Side-chain replacements in a minibinder against a DUF4168 domain

The binder covered a helical surface of the DUF4168 domain-containing protein from Christiangramia, where methionine, phenylalanine and leucine side chains lay among glutamines, asparagines and arginines. The 73-residue starting design met this surface mainly through its first and third helices. All structures and binding effects described here were computed, not measured.

Target sequence: MKNVVSSLLLILAMGIMPGNAQNTQMPQQQKVEVNDAELAKFAEAFQKMRLANQEAQQKMMQIIQEKGMELQRFNEVHQAQQNPDSDVKMTADEKEKYKEIVAEFQALQPSFQKRMEDIISESGLTVDRYQELAMALRSDQELQQRLKDILQK

Starting binder: SWYRRVAEAMEIDAILNGDYLKAELFDAAIRLIDKNPKYKGLFIAIFLFTPEMSKEEIEEILEELKEKLKEEE

Folding the sequences together gives this model.
């Protein structure tokens, strides 16, 4: 069976992909009941999560650049490293830089995980309830609009 | 799992902005990781580089993720 990573790289570079458009549907979600006070807690947590994600993304990009690898090159190498059949050639210097970058990414994960959990709990929600509301938003347009209204000042 | 919290926030943000293609991308990515954690490396690429991708590139990646979901199911 084909490796997912090699297919992703081929899609971006060559546009070769099995044409299968059958699965355009979102996963089915249950509707939930949530009052305005609880939805406000979710809105607060969501805003902080969005900011935390932006900070993590910026930090990861900074790590790549500080180790001396071009972002486009890192993308090529990273996707190739997910594919055991890749013939992307790396210099010895690039191999060392890539290894250091991945190690720093791994080192970030525990503190990032804890920060996200703290955001949810400090907003007054359990992780399970936050996840339940997030899943409901996938298909509940009225809930989406209520959340938009809270986020707009 | 950090990837779930990230994907949830990215998906919600995309939905609120009417970018349902991007929302579907992150939903597919998390579902794939739930089926097999070997796909966590792919999530990092999606997370880092989605802001630089065209709509057509996102469509291509999404179709590949859907194909992999079929293989894992």
């Amino acid at each position: 069976m084909k490796n997912v990573v090699s297919s992703l790289l081929l899609i971006l570079a060559m546009g070769i992909m099995p044409g299968n458009a059958q699965n355009t549907q979102m996963p089915q979600q249950q509707k939930v009941e949530v009052n305005d006070a609880e939805l406000a807690k979710f809105a607060e947590a969501f805003q902080k999560m969005r900011l935390a994600n932006q900070e993590a993304q910026q930090k990861m990009m900074q790590i790549i650049q500080e180790k001396g690898m071009e972002l486009q090159r890192f993308n090529e190498v990273h996707q190739a490293q997910q594919n055991p059949d890749s013939d992307v050639k790396m210099t010895a210097d690039e191999k060392e830089k890539y290894k250091e970058i991945v190690a720093e990414f791994q080192a970030l994960q525990p503190s990032f995980q804890k920060r996200m959990e703290d955001i949810i709990s400090e907003s007054g929600l359990t992780v399970d309830r936050y996840q339940e509301l997030a899943m409901a938003l996938r298909s509940d347009q009225e809930l989406q609009q209520r959340l938009k209204d809270i986020l707009q000042k | 799992s950090w990837y779930r919290r990230v994907a949830e926030a990215m998906e919600i943000d995309a939905i609120l902005n009417g970018d349902y293609l991007k929302a579907e991308l992150f939903d597919a990515a998390i579902r794939l990781i739930d089926k097999n954690p070997k796909y966590k490396g792919l999530f990092i690429a999606i997370f880092l580089f989605t802001p630089e991708m065209s709509k057509e590139e996102i469509e291509e990646i999404l179709e590949e993720l859907k194909e992999k979901l079929k293989e894992e199911e």

A script chose the replacements, and each variant was built on and compared with the best design so far, the incumbent. Replaced residues belong to the binder, and the partners named for them belong to the target.

1. E24R, A45S, E60K and K66E came together. Glu24 and Lys66 lacked steady contacts, Ala45 grazed Asn75, His78 and Gln79, and Glu60 lay against Ile11. The ranking was essentially unchanged. Ser45 remained marginal and Lys60 lost its partner, suggesting that these positions contributed little.

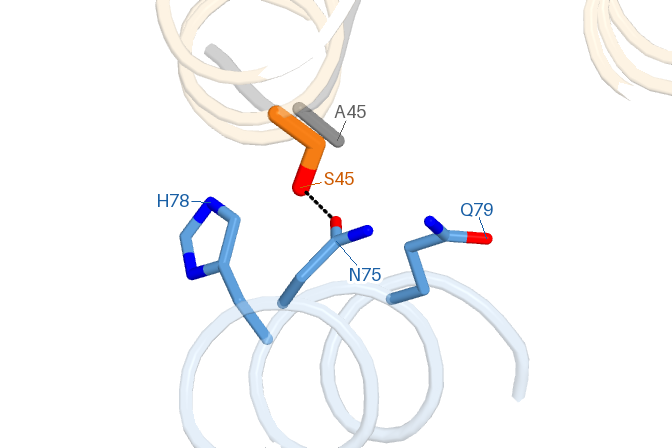
A45S beside target Asn75, His78 and Gln79, with the old side chain gray, the new one orange and target residues blue. These views use one predicted model apiece and draw its polar contacts as dashes; the discussion ignores those that don't recur across predictions.

2. R5E, L16M, A45S and L48R altered the marginal Ala45 and three engaged residues. Arg5 had touched Met116 and hydrogen-bonded to Gln131, Leu16 had met Phe46, Leu147 and Lys148, and Leu48 had met Met60, Met61 and Phe105. The variant ranked far lower. No reliable pose emerged; placing arginine against a hydrophobic patch was one plausible cause.

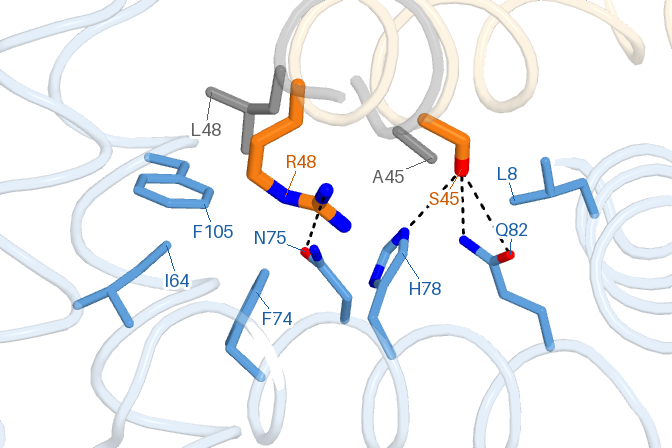
L48R and A45S with target Ile64, Phe74, Asn75, His78 and Phe105.

3. I15V, I44M and E57N replaced Ile15, resting on Gln144, Ile44, resting on Phe105, and the unengaged Glu57. The calculation showed no preference. Val15 kept its partner and Met44 also reached Met60, but binder Leu48 left Phe105 as the pose shifted, so gains and losses may have cancelled.

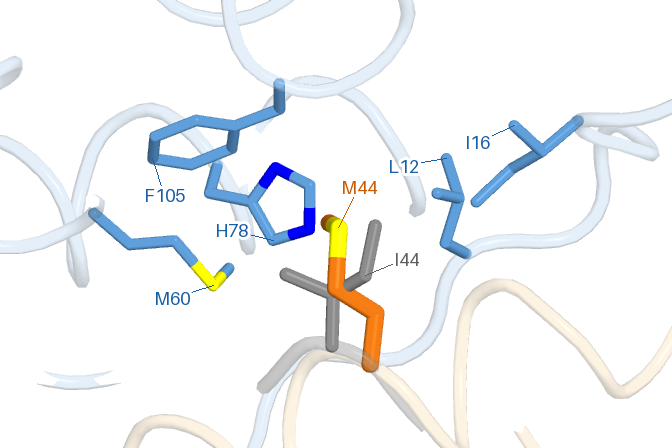
I44M with target Met60, His78 and Phe105.

4. A9V enlarged a helix 1 alanine that touched Met49. It ranked higher and became the incumbent. Valine reached Arg50 and Asn53 as well, so its two extra methyl groups probably filled space that alanine had left empty.

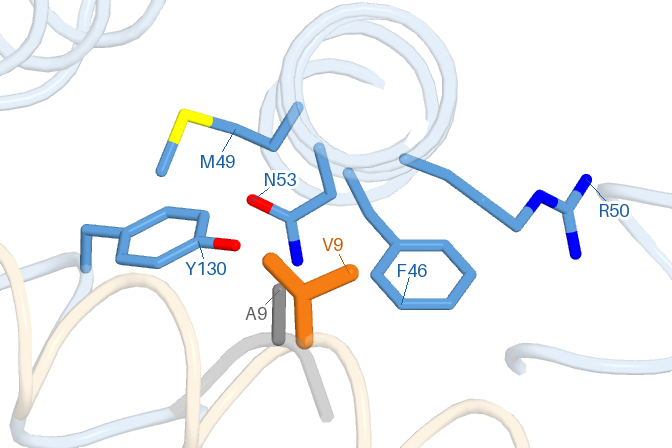
A9V among target Phe46, Met49, Arg50 and Asn53.

5. E8R, V9M, L16T and K70Y followed. Glu8 had touched Ala134, Val9 and Leu16 had the partners described above, and Lys70 had brushed Gln22. Predicted affinity was much lower. In a shifted pose, Arg8 approached the like charge of Arg138, Met9 exchanged Met49 for Phe46, and Thr16 held only Leu151. Repulsion and lost hydrophobic packing may both have contributed.

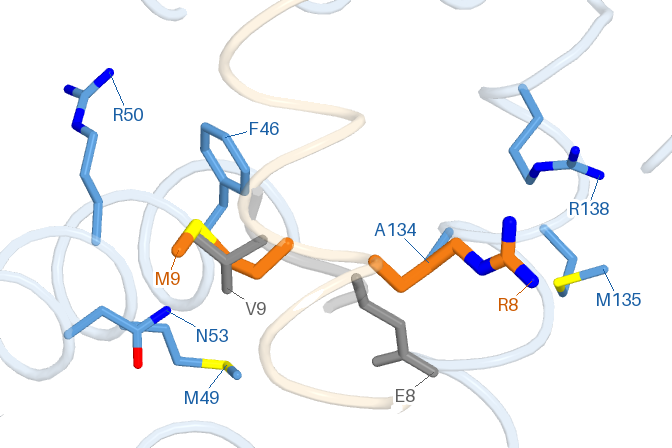
V9M and E8R with target Phe46, Met49, Arg50, Asn53 and Arg138.

6. E11Y, I15W, R31L and M53T changed Glu11, salt-bridged to Arg138, Ile15, on Gln144, and Arg31 and Met53, both near the target's N-terminal stretch. This variant came out far behind in the prediction. Tyr11 hydrogen-bonded to the Arg138 backbone, Trp15 stayed on Gln144, and the pose moved. Crowding by two large rings was a possible cause, more so than the lost salt bridge alone.

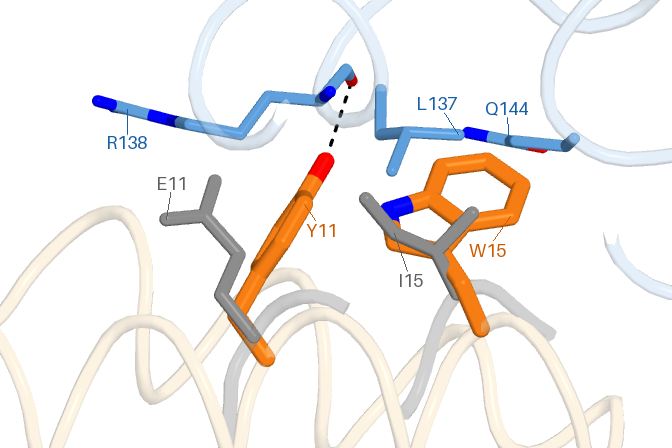
I15W and E11Y beside target Leu137, Arg138 and Gln144.

7. R5Y, L42K and L62A were combined. Arg5 had touched Met49 and Met116 and hydrogen-bonded to Gln131, Leu42 had grazed Leu8, Leu12 and Gln82, and Leu62 had no steady partner. The calculation favored the variant, and all three replacements were carried forward. In a shifted pose, Tyr5 kept both methionines, added Gln113 and Ile120, and hydrogen-bonded to Glu117. A hydrophobic ring with a polar tip seemed suited to this mixed patch, although its effect was not isolated.

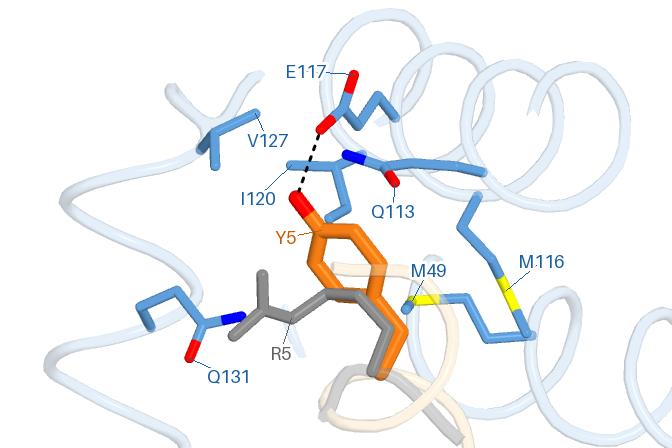
R5Y among target Met49, Gln113, Met116, Glu117 and Ile120.

8. E8R, L48Y, F49L and P51V spanned both contacting helices. Glu8 had hydrogen-bonded to Gln131, Leu48 had met Gln57, Met60, Met61 and Phe105, Phe49 had covered Met61, Leu71, Phe74 and Asn75, and Pro51 had skimmed Gln57. The variant ranked far worse. Tyr48 moved toward Ile64, Leu71 and Phe74, Leu49 retained only Asn75, and Arg8 again neared Arg138. Disrupted helix 3 packing probably compounded the repulsion.

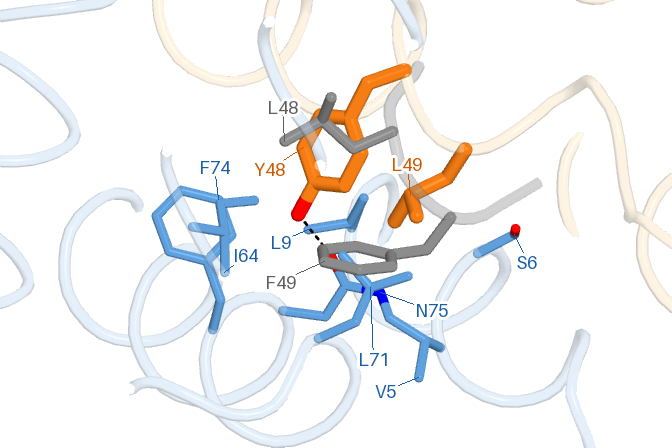
L48Y and F49L with target Ile64, Leu71, Phe74 and Asn75.

9. M10S, K38N, I44A and F47G shortened four side chains. Met10 and Lys38 had been marginal, Ile44 had met Met60 and Phe105, and Phe47 had covered Asn53, Gln57 and Met60. The calculation strongly disfavored the variant. Neither Ala44 nor Gly47 held a steady contact, so the loss of hydrophobic bulk was the likely reason.

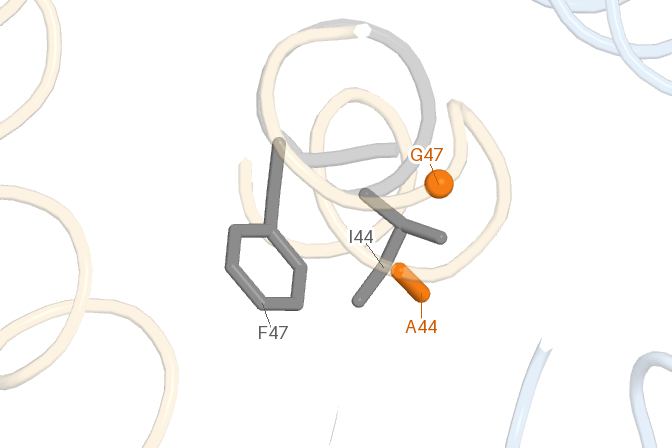
F47G and I44A, with the old binder overlaid on the new pose and no target residue near enough to draw.

10. W2F, I30V and G41N altered Trp2, on Met60, Gln109, Phe112 and Gln113, Ile30, on Arg138, and Gly41, whose backbone bonded to His78. The variant ranked lower. Phe2 moved toward Ala56 and Met116, Val30 lost Arg138, and Asn41 kept the backbone bond. These contacts did not clearly explain the decline.

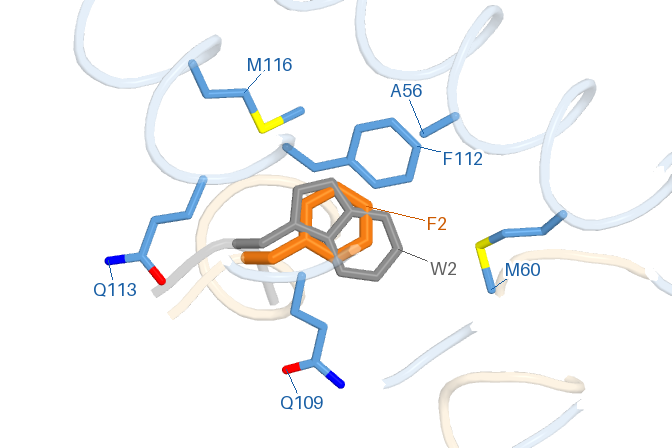
W2F with target Ala56, Met60, Gln109, Phe112, Gln113 and Met116.

11. I12L changed the branching of a residue that met Phe46, Ala134 and Leu137. It ranked level with the incumbent. Leucine traded Ala134 for Phe42, suggesting that this hydrophobic site accepted either shape.

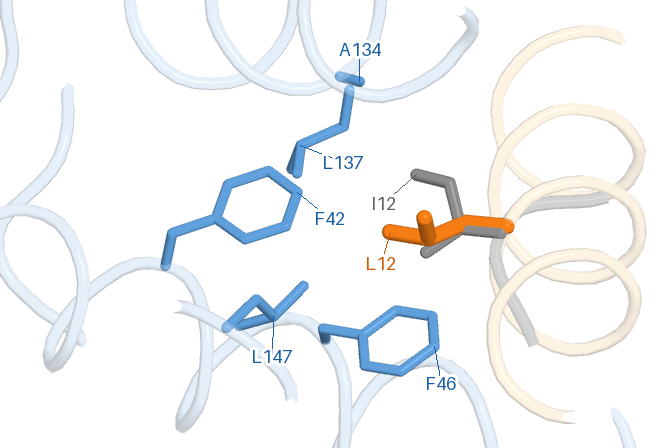
I12L among target Phe42, Phe46, Ala134 and Leu137.

12. W2F, D27E and G41N revisited Trp2 and Gly41, with the same partners as before, and changed Asp27, salt-bridged to Arg138. Predicted affinity hardly moved. Phe2 again reached Ala56 and Met116, and Glu27 both paired with Arg138 and lay along it. The replacements appeared to preserve the existing interactions overall.

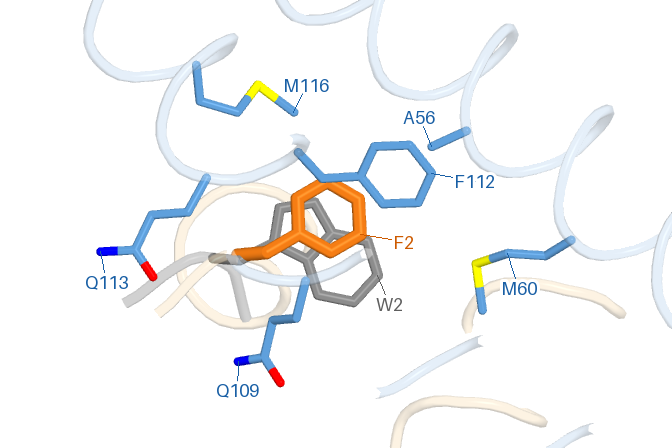
W2F beside target Ala56, Phe112, Gln113 and Met116.

13. R4K, K42Q and F47L replaced Arg4, near the like-charged Arg138, Lys42, grazing Gln82, and Phe47, spanning Asn53, Gln57 and Met60. The variant fell behind in the prediction. Lys4 drew away from Arg138 and Gln42 settled on Gln82, but Leu47 retained only Gln57. As with glycine in variant 9, a smaller residue apparently could not match the ring's coverage.

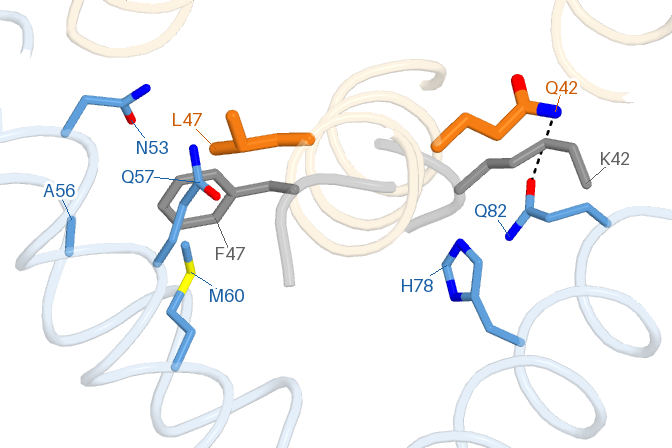
F47L and K42Q with target Asn53, Gln57, Met60 and Gln82.

14. E8T, V9F, K42P and L48I changed Glu8, bonded to Gln131, Val9, on Phe46, Met49 and Arg50, Lys42, near Gln82, and Leu48, on the Met60 patch. The variant ranked worse. Thr8 lost the hydrogen bond, Phe9 found no additional partner, and Ile48 kept most of leucine's contacts. Excess bulk at position 9 or helix strain from Pro42 could have been responsible.

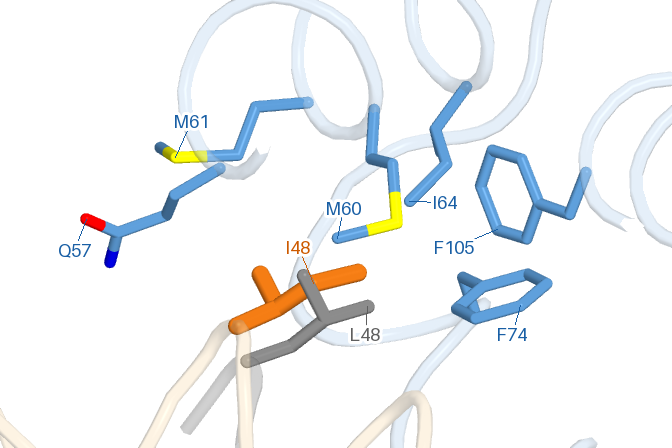
L48I among target Gln57, Met60, Met61 and Phe105.

15. K40D reversed the charge of a helix 3 residue with no steady partner. It was disfavored by the calculation. Asp40 was equally unengaged, yet the pose shifted and binder Glu8 lost its bond to Gln131. Direct contacts offered no explanation, so the effect may have been indirect.

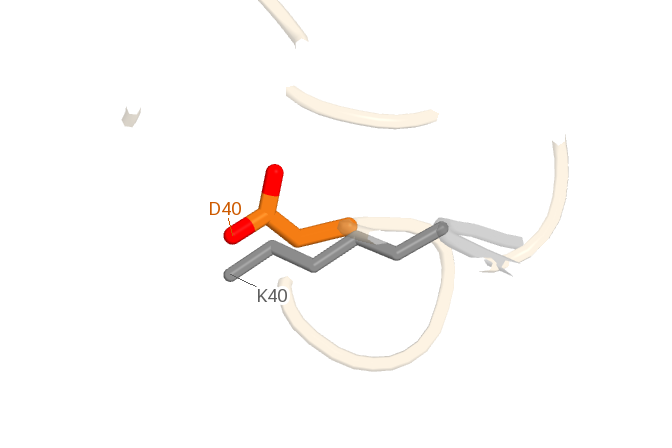
K40D, with the old binder overlaid on the new pose and no target residue near enough to draw.

16. W2F, V6A, E11L and A45S replaced Trp2, on the Phe112 patch, Val6, on Asn53, Glu11, paired with Arg138, and the marginal Ala45. Neither design came out ahead. Phe2 reached Ala56 and Met116, the Ala6 backbone bonded to Asn53, and Ser45 bonded to Asn75. Leu11 still touched Arg138, so the salt bridge was apparently dispensable or compensated.

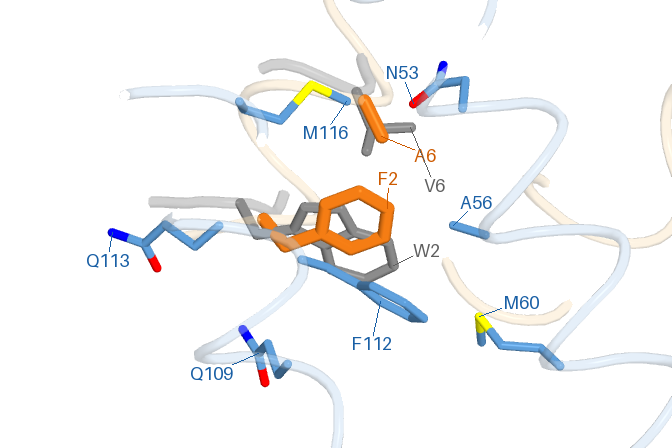
W2F and V6A with target Asn53, Ala56, Phe112 and Met116.

17. W2F, V6A, D27E and I30V changed Trp2 and Val6, placed as above, and Asp27 and Ile30, both at Arg138. Predicted affinity was higher, and the variant became the incumbent. Phe2 met Ala56, Phe112, Gln113 and Met116, the Ala6 backbone bonded to Asn53, Glu27 lay along Arg138 in a salt bridge, and Val30 only grazed it. Each replacement had appeared earlier without a gain, so the benefit probably depended on their combination.

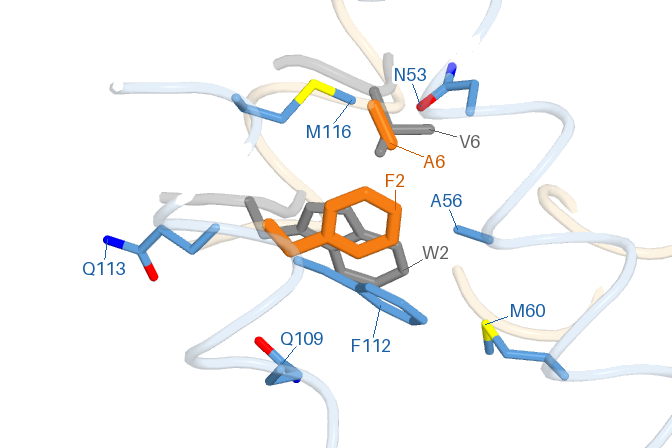
W2F and V6A among target Asn53, Ala56, Phe112, Gln113 and Met116.

18. A6Q, V9F, I12F and E27Y enlarged Ala6, bonded to Asn53, Val9 and Ile12, both against Phe46, and Glu27, paired with Arg138. The variant ranked far lower. Gln6 bonded to Asn53 and the phenylalanines kept their predecessors' partners, but the pose shifted and Tyr27 could not form the salt bridge. Overfilling around target Phe46 was a plausible contributor.

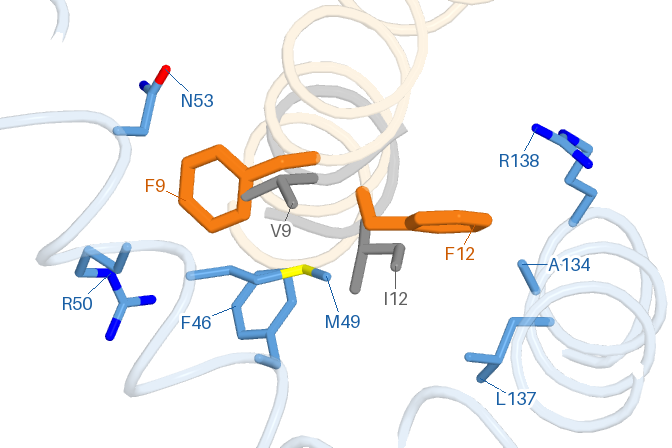
V9F and I12F with target Phe46, Met49, Arg50, Leu137 and Arg138.

Variant 17 was the best overall and ranked far above the start, with a confidently predicted interface. It carried W2F, R5Y, V6A, A9V, D27E, I30V, L42K and L62A.

Final binder: SFYRYAAEVMEIDAILNGDYLKAELFEAAVRLIDKNPKYKGKFIAIFLFTPEMSKEEIEEIAEELKEKLKEEE

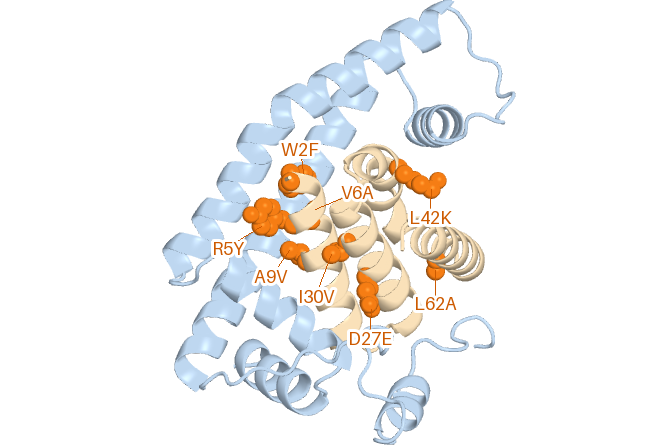
The final complex, with the target pale blue, the binder pale orange and side chains that differ from the start as orange spheres.

The predictions favored aromatic residues at binder positions 2 and 5 near target Met116, with tyrosine at 5 also bonding to Glu117, and accommodated alanine at 6. Around target Phe46 they favored moderate aliphatic side chains: valine at 9, the only gain isolated by a single replacement, isoleucine or leucine at 12, and leucine at 16. On helix 3, binder Ile44, Phe47, Leu48 and Phe49 covered the surface around target Met60, Phe74 and Phe105. Acidic residues at binder positions 11 and 27 complemented target Arg138, and binder Asp13 paired with target Arg50. The calculation disfavored aspartate at 40 and, in combined replacements, arginine at 8 or 48, methionine or phenylalanine at 9, and smaller residues at 47 or 49.